# Substitutions in a minibinder against a Streptomyces RAMA domain protein

The target is a RAMA domain-containing protein from Streptomyces sp. ADI95-16, and the sequence used here may represent a single domain of it.

Target sequence: MAGHAITVDDEVFERLQREAQPLVDTPNSVLRRILNMDGPSGGGQRRRKPSLAPLLAKGLVSPGQRLTWQRRHLGVTYAAQVTEEGRLRLEDGAVCDSPSGACEAAARCKINGWDVWCTDDGTPLADLRARV

Its site is rich in basic residues. It comprises a strand and adjoining loop (W69 to L74), another loop (R108 to I111), the helical residues D115 and V116, and P124.

Starting minibinder, 93 residues: FMRVARLYELAAEGKRFAERVIATFPMSPERRARLEHYVASFEQLMADLLAMAASGRVDEKKFRDYSITRKEAVSDVEHEHSEILAALAAANQ

Structure prediction before any mutation:
């Protein structure tokens, strides 16, 4: 019997209930969506368009492709994967709608994520976007 | 040239900001150490930009990397500053 309990505030709970249509099964489909397809706001209430979708459409990135952000002055590196919808999934499981959102979520750093998230060969996403 | 000098000035402003935060507020030894590291990061950027200017050549990849690093360091100082203010507000309730 698989079951886990989480604690959320009333606003989050009510939004999950509205998003969680009792469709095919249970809140599992909502959780699957949150973990895999929706942004870090946890419900898609204000889902933004996946910023990397145009790059996927042009084949400039692929689903599951690894992106990295090396913070030189701190000596740390963050990693993310491109989702099938064109979002960024961080190592802790958070799914972000945009490269800049991923920077804020991963490091609480307000910076242009297009400049800092790179492919394995070191190409910034901004360079790929210029080819769209 | 002017871009290198402008980035140097921005790094110097970042350093002064971090130094002002250190000088103005009480903080944990750990936060102080992080802010001092950020000051050192601005100092390193300033040194690197002087070396670039002295060489007479602008390596565009390095310049871009320095510009990004300055922005990251400023964001880190802003975060520490915000945390300090939040802690002071909580203590004064």

The binder faces this site with helix 3 and part of helix 2. All structures and binding effects described here are computed, and none has been measured. Each round is compared with the reference, the best design up to that point.

## Round 1: D65N

With D65N in helix 3, the binder is predicted to bind more tightly than the starting design. The aspartate only grazes target R72, whereas the asparagine lies against it and forms a hydrogen bond. Closer contact through a neutral side chain may account for the gain. This variant becomes the reference.

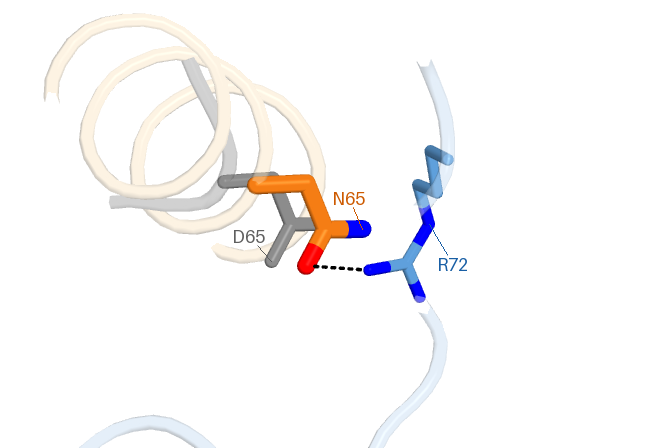
D65N beside target R72, with the old side chain in gray, the new one in orange and the target in blue. Throughout, dashed lines are the polar contacts of just the one model drawn; the description keeps to bonds found in a majority of the models.

## Round 2: N65K + A73L

N65K + A73L, both in helix 3, ranks far worse and is discarded. Lysine gives up the hydrogen bond to target R72 and places a positive charge near that arginine. Leucine presses against target H73, which alanine hardly reached, while binder S41 loses contact with the histidine. Binder R64 also leaves target P124 for a salt bridge with target D127. Charge repulsion and crowding are both plausible causes, and this round cannot separate them.

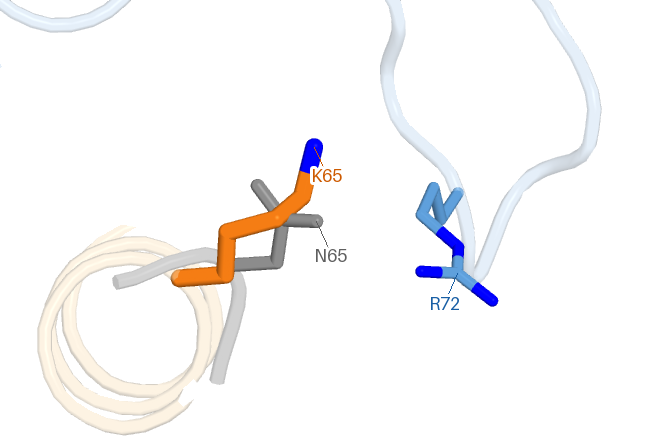
N65K with target R72.

## Round 3: E72V

E72V is predicted to destabilize the complex greatly, so the reference stands. From helix 3, the glutamate forms a salt bridge with target R71 and a hydrogen bond with target W69, nestling between these residues and target C109 and I111. The valine variant cannot be placed on the target with confidence. A short, nonpolar side chain presumably lacks the reach and charge this pocket calls for.

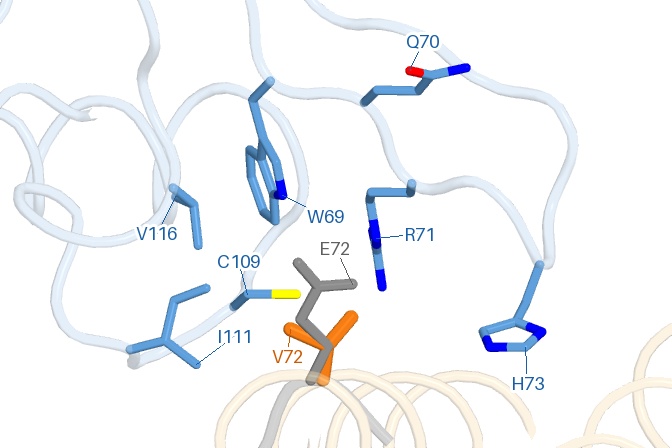
E72V among target W69, Q70, R71, H73, C109, I111 and V116.

## Round 4: N65D + E72D + E83D

The helix 3 combination N65D + E72D + E83D ranks far lower and is not kept. The aspartates form salt bridges with target R72, R71 and R108, respectively, so charge pairing alone appears insufficient. D72, a methylene shorter than glutamate, no longer reaches target W69 or C109 and instead touches target H73.

Binder S41 and I68 lose target H73 and V116, respectively, although binder R64, A73 and H79 gain interactions. The shortening at position 72 is a likely contributor, but it is not tested alone.

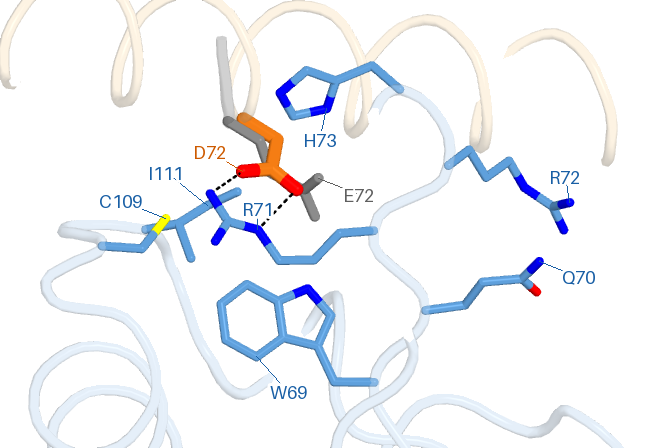
E72D among target W69, Q70, R71, R72, H73, C109 and I111.

## Round 5: D76G

D76G is expected to reduce affinity sharply and is rejected. In the reference, this helix 3 aspartate forms a salt bridge with target R71 and a hydrogen bond with target H73. With glycine, no reliable bound arrangement emerges. Loss of the carboxylate is the simplest explanation, although glycine may also loosen the helix.

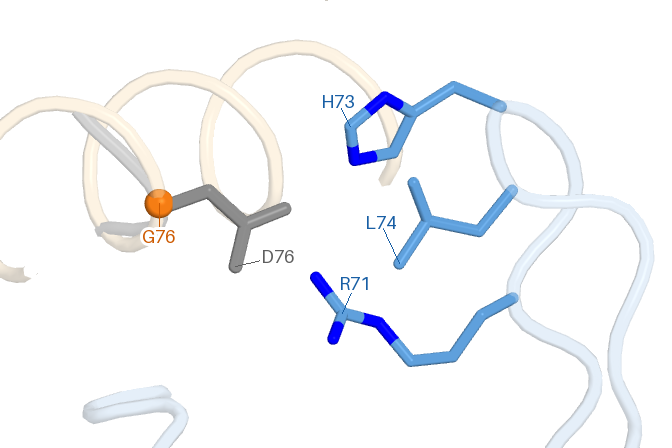
D76G laid onto the earlier design's pose, with target R71, H73 and L74.

## Round 6: H81L

H81L leaves the ranking about the same, and the reference is retained. Although position 81 belongs to helix 3, neither side chain makes lasting contact with the target. The hydrogen bond from binder N65 to target R72 disappears without evident cost, which suggests that the advantage of asparagine does not rest on that bond alone.

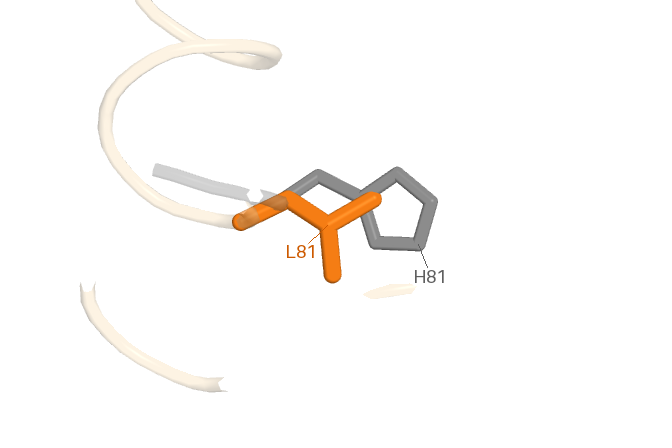
H81L, with no target residue near enough to draw.

## Round 7: E72S + A73E

A large drop in rank follows E72S + A73E, and neither substitution is kept. The binder's placement becomes uncertain, so its new contacts cannot be assigned. Serine is probably too small to replace glutamate at target W69 and R71, and it carries no charge. A glutamate one position further along helix 3, where alanine skimmed target H73, does not rescue the design.

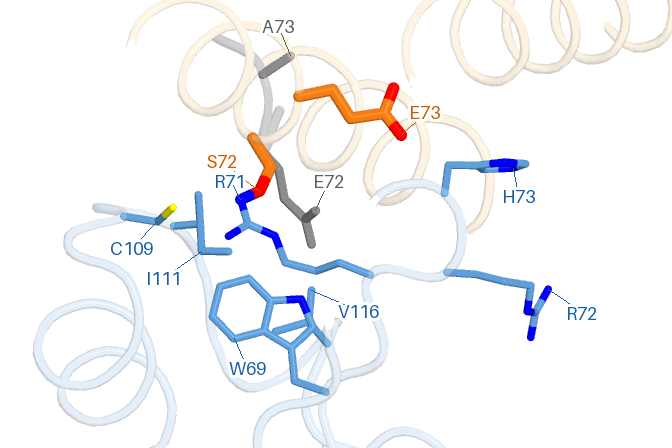
E72S + A73E with target W69, R71, R72, H73, C109, I111 and V116.

## Round 8: Y38K + A73L + S75N

The Y38K + A73L + S75N variant is predicted to bind much more weakly and is set aside. In helix 2, lysine forms a hydrogen bond with target H73 in place of the tyrosine's packing. In helix 3, N75 preserves the serine's hydrogen bond to the backbone of target K110 and adds packing against target C109 and K110.

L73 again presses on target H73, while binder H37 and S41 lose their hydrogen bonds to that residue. The resemblance to round 2 suggests that leucine disturbs the fit around the histidine, though other substitutions accompany it both times.

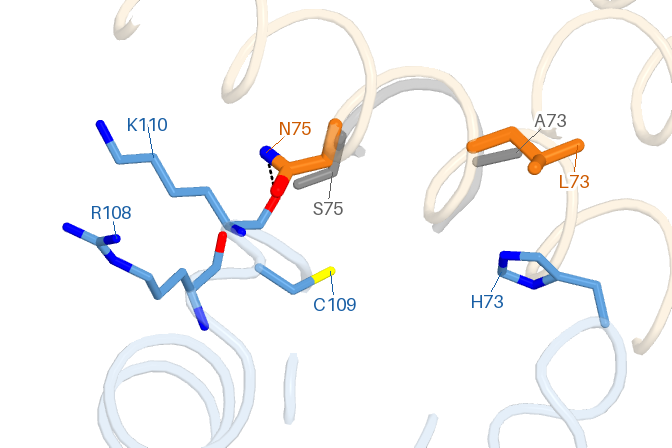
S75N + A73L with target H73, R108, C109 and K110.

## Round 9: L50A + H79L

L50A + H79L ranks higher and becomes the reference. Position 50, in helix 2, has no persistent target contact before or after. In helix 3, L79 rests against target R108 as the histidine did, and elsewhere binder S41 loses its hydrogen bond to target H73. Leucine may better suit the helix and the arginine's aliphatic stem, but the contacts do not show which substitution helps.

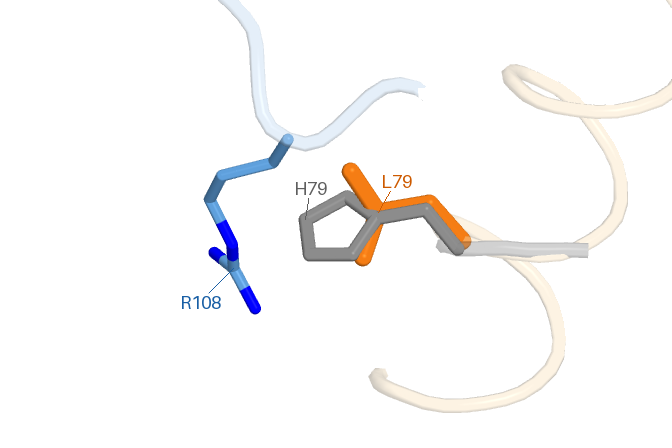
H79L with target R108.

## Round 10: N65Y + E72L

N65Y + E72L is predicted to destabilize the complex severely and is dropped. No dependable binding geometry is found. Tyrosine replaces the small amide facing target R72, and leucine cannot reproduce the glutamate's polar bonds to target W69 and R71. Given round 3, losing the glutamate could be sufficient, so the effect of tyrosine remains unknown.

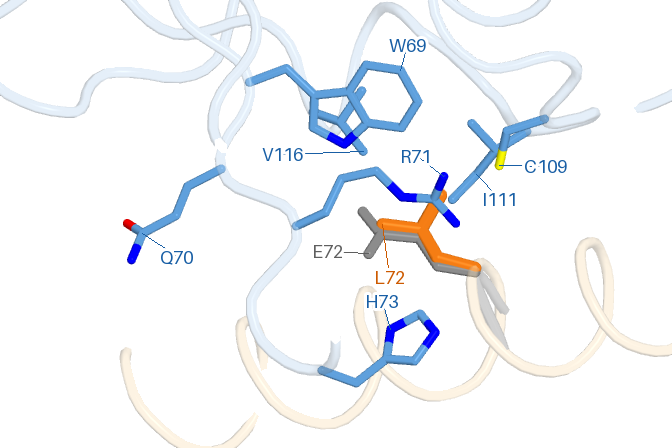
E72L laid onto the earlier design's pose, with target W69, Q70, R71, H73, C109, I111 and V116.

## Round 11: F25Y

Predicted affinity is essentially unchanged by F25Y, which is not adopted. Neither aromatic residue in this binder loop engages the target steadily, so the added hydroxyl presumably has no partner across the interface.

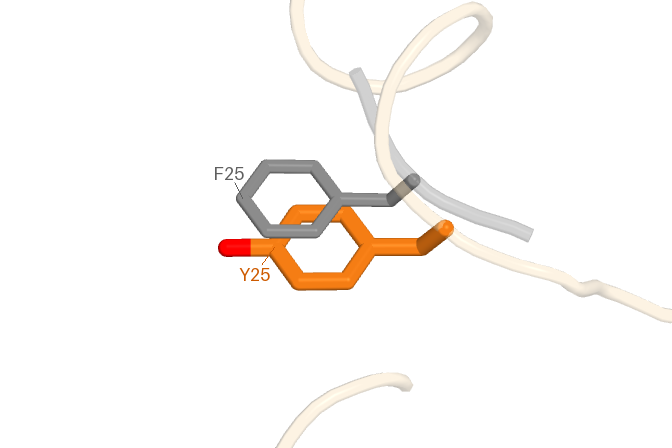
F25Y, with no target residue close enough to show.

## Round 12: E13A + A73V

E13A + A73V ranks about level with the reference, which stays in place. Position 13, in helix 1, makes no sustained target contact. A73 lies against target H73 in the current reference, and valine does likewise, while binder I68 loses contact with target V116. A modest increase in size at position 73 seems to be tolerated.

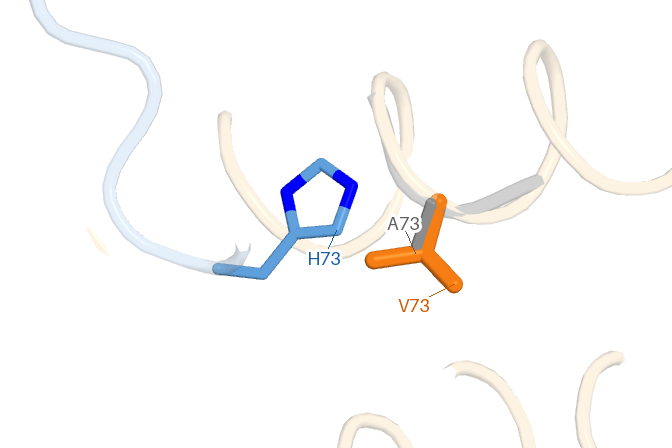
A73V with target H73.

## Round 13: F17Y + V58I + A73V

F17Y + V58I + A73V is expected to have little effect on affinity and is not carried forward. Binder positions 17, in helix 1, and 58, in a loop, remain outside the interface, and valine again meets target H73. Binder R64 gains a salt bridge with target D115, showing that an added ion pair need not raise a design's rank.

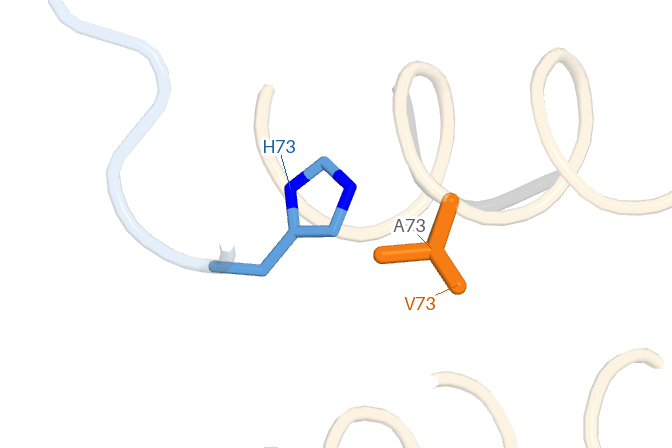
A73V beside target H73.

## Round 14: H37Y + R64E

With H37Y + R64E, the design ranks worse, and the reference holds. In helix 2, tyrosine maintains the histidine's hydrogen bond to the backbone of target H73, but binder Y38 loses its packing there. In helix 3, R64 forms a hydrogen bond with the backbone of target D115 and leans on target P124, whereas glutamate finds no stable partner. An acid may be poorly suited to the vicinity of target D115, although the disturbance in helix 2 could also contribute.

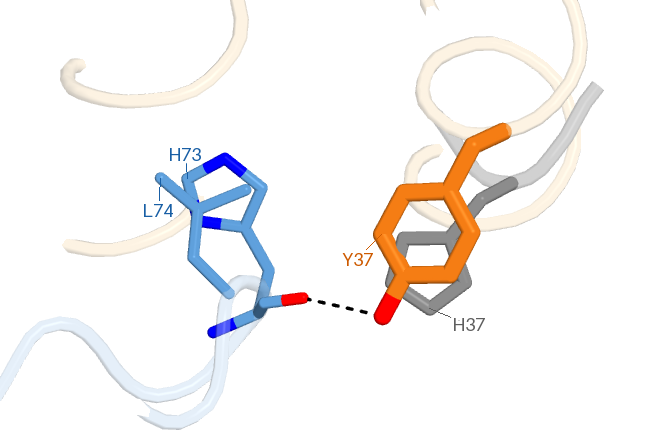
H37Y with target H73 and L74.

## Round 15: R64K + D76E + L79Q

R64K + D76E + L79Q, all in helix 3, ranks far lower and is rejected. Every charge is conserved, yet the complex cannot be modelled with confidence. Glutamate may be too long for the aspartate's place between target R71 and H73. Lysine may also fail to reproduce the arginine's fit at target D115 and P124, and glutamine offers target R108 a more polar surface than leucine does. Their separate effects are unresolved.

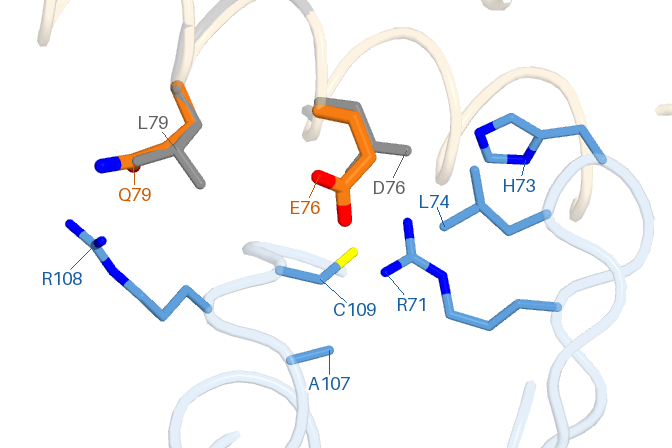
D76E + L79Q laid onto the earlier design's pose, with target R71, H73, L74, A107, R108 and C109.

## Round 16: F1M + Y66L + A73V

F1M + Y66L + A73V is expected to enhance affinity, and all three substitutions enter the reference. Neither position 1, at the binder's N-terminus, nor position 66, in helix 3, contacts the target consistently before or after. V73 maintains contact with target H73, and binder E72 loses its packing against target R71 while keeping the salt bridge.

These contacts do not explain the gain. Because A73V also appears in two neutral rounds, an indirect effect of F1M or Y66L is possible.

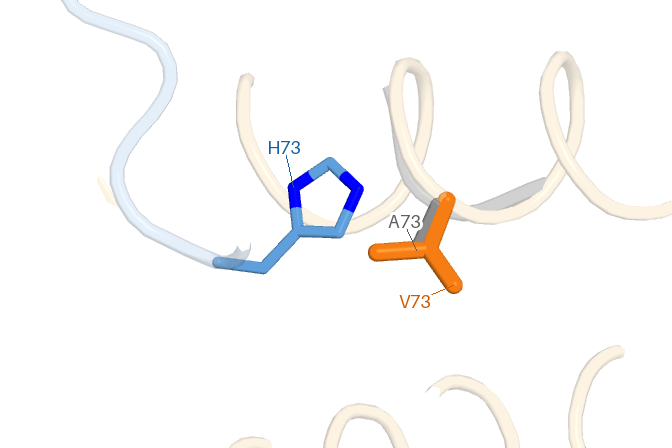
A73V next to target H73.

## Round 17: D76F

The D76F variant is predicted to bind far more weakly and is discarded. Its position on the target is unresolved. Phenylalanine adds bulk and cannot supply the salt bridge to target R71 or the hydrogen bond to target H73. Together with D76G, this points to a need for the aspartate's polar chemistry.

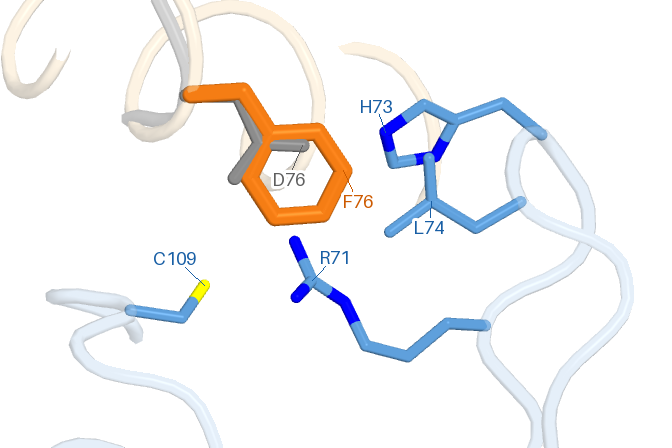
D76F laid onto the earlier design's pose, with target R71, H73, L74 and C109.

## Round 18: Y38F + N65D + L79P

Y38F + N65D + L79P ranks much worse, leaving the reference unchanged. F38 only brushes target H73, and P79 loses the leucine's contact with target R108. D65 forms a salt bridge with target R72, but the positive charge of binder K61 now lies near that arginine too. Binder R64 trades its hydrogen bond to the backbone of target D115 for a salt bridge with target D127. Proline may distort helix 3, though no substitution is isolated here.

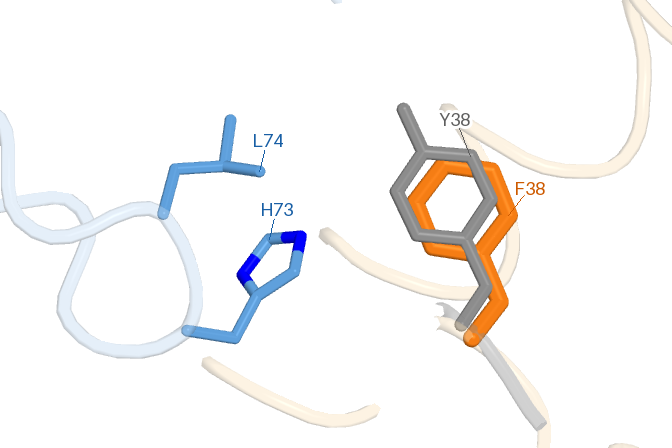
Y38F with target H73 and L74.

## Final design: F1M + L50A + D65N + Y66L + A73V + H79L

The best design is the reference from round 16, which includes the substitutions from rounds 1 and 9. It ranks far better than the start, and its interface is predicted with confidence.

Final sequence: MMRVARLYELAAEGKRFAERVIATFPMSPERRARLEHYVASFEQLMADLAAMAASGRVDEKKFRNLSITRKEVVSDVELEHSEILAALAAANQ

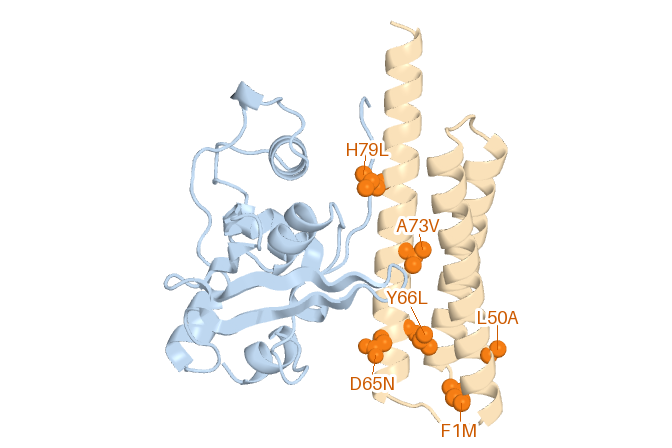
The whole final complex, with the target in pale blue, the binder in pale orange and side chains that differ from the start as orange spheres.

## What this target wants from a binder

The predictions favor, above all, binder E72 and D76 converging on target R71. Glutamate at 72 also reaches target W69, C109 and I111, while aspartate at 76 forms a hydrogen bond with target H73. Every variant that alters either acid ranks far lower. That includes exchanges between aspartate and glutamate, although these occur only alongside other substitutions.

Around this core, the favored binders have asparagine at 65 against target R72, arginine at 64 near target D115 and P124, and leucine at 79 with E83 beside target R108. Binder H37, Y38, T69 and a small alanine or valine at 73 surround target H73. Binder I68, K71 and S75 complete the interface along target K110 to V116. Apart from N65, these preferences rest on combined substitutions or on contacts alone.

The predictions argue against replacing either central acid and, more tentatively, against leucine at 73, lysine at 65, an acid at 64 or proline within helix 3. They favor preserving the fit around target R71 and H73 over adding salt bridges at the edge of the site.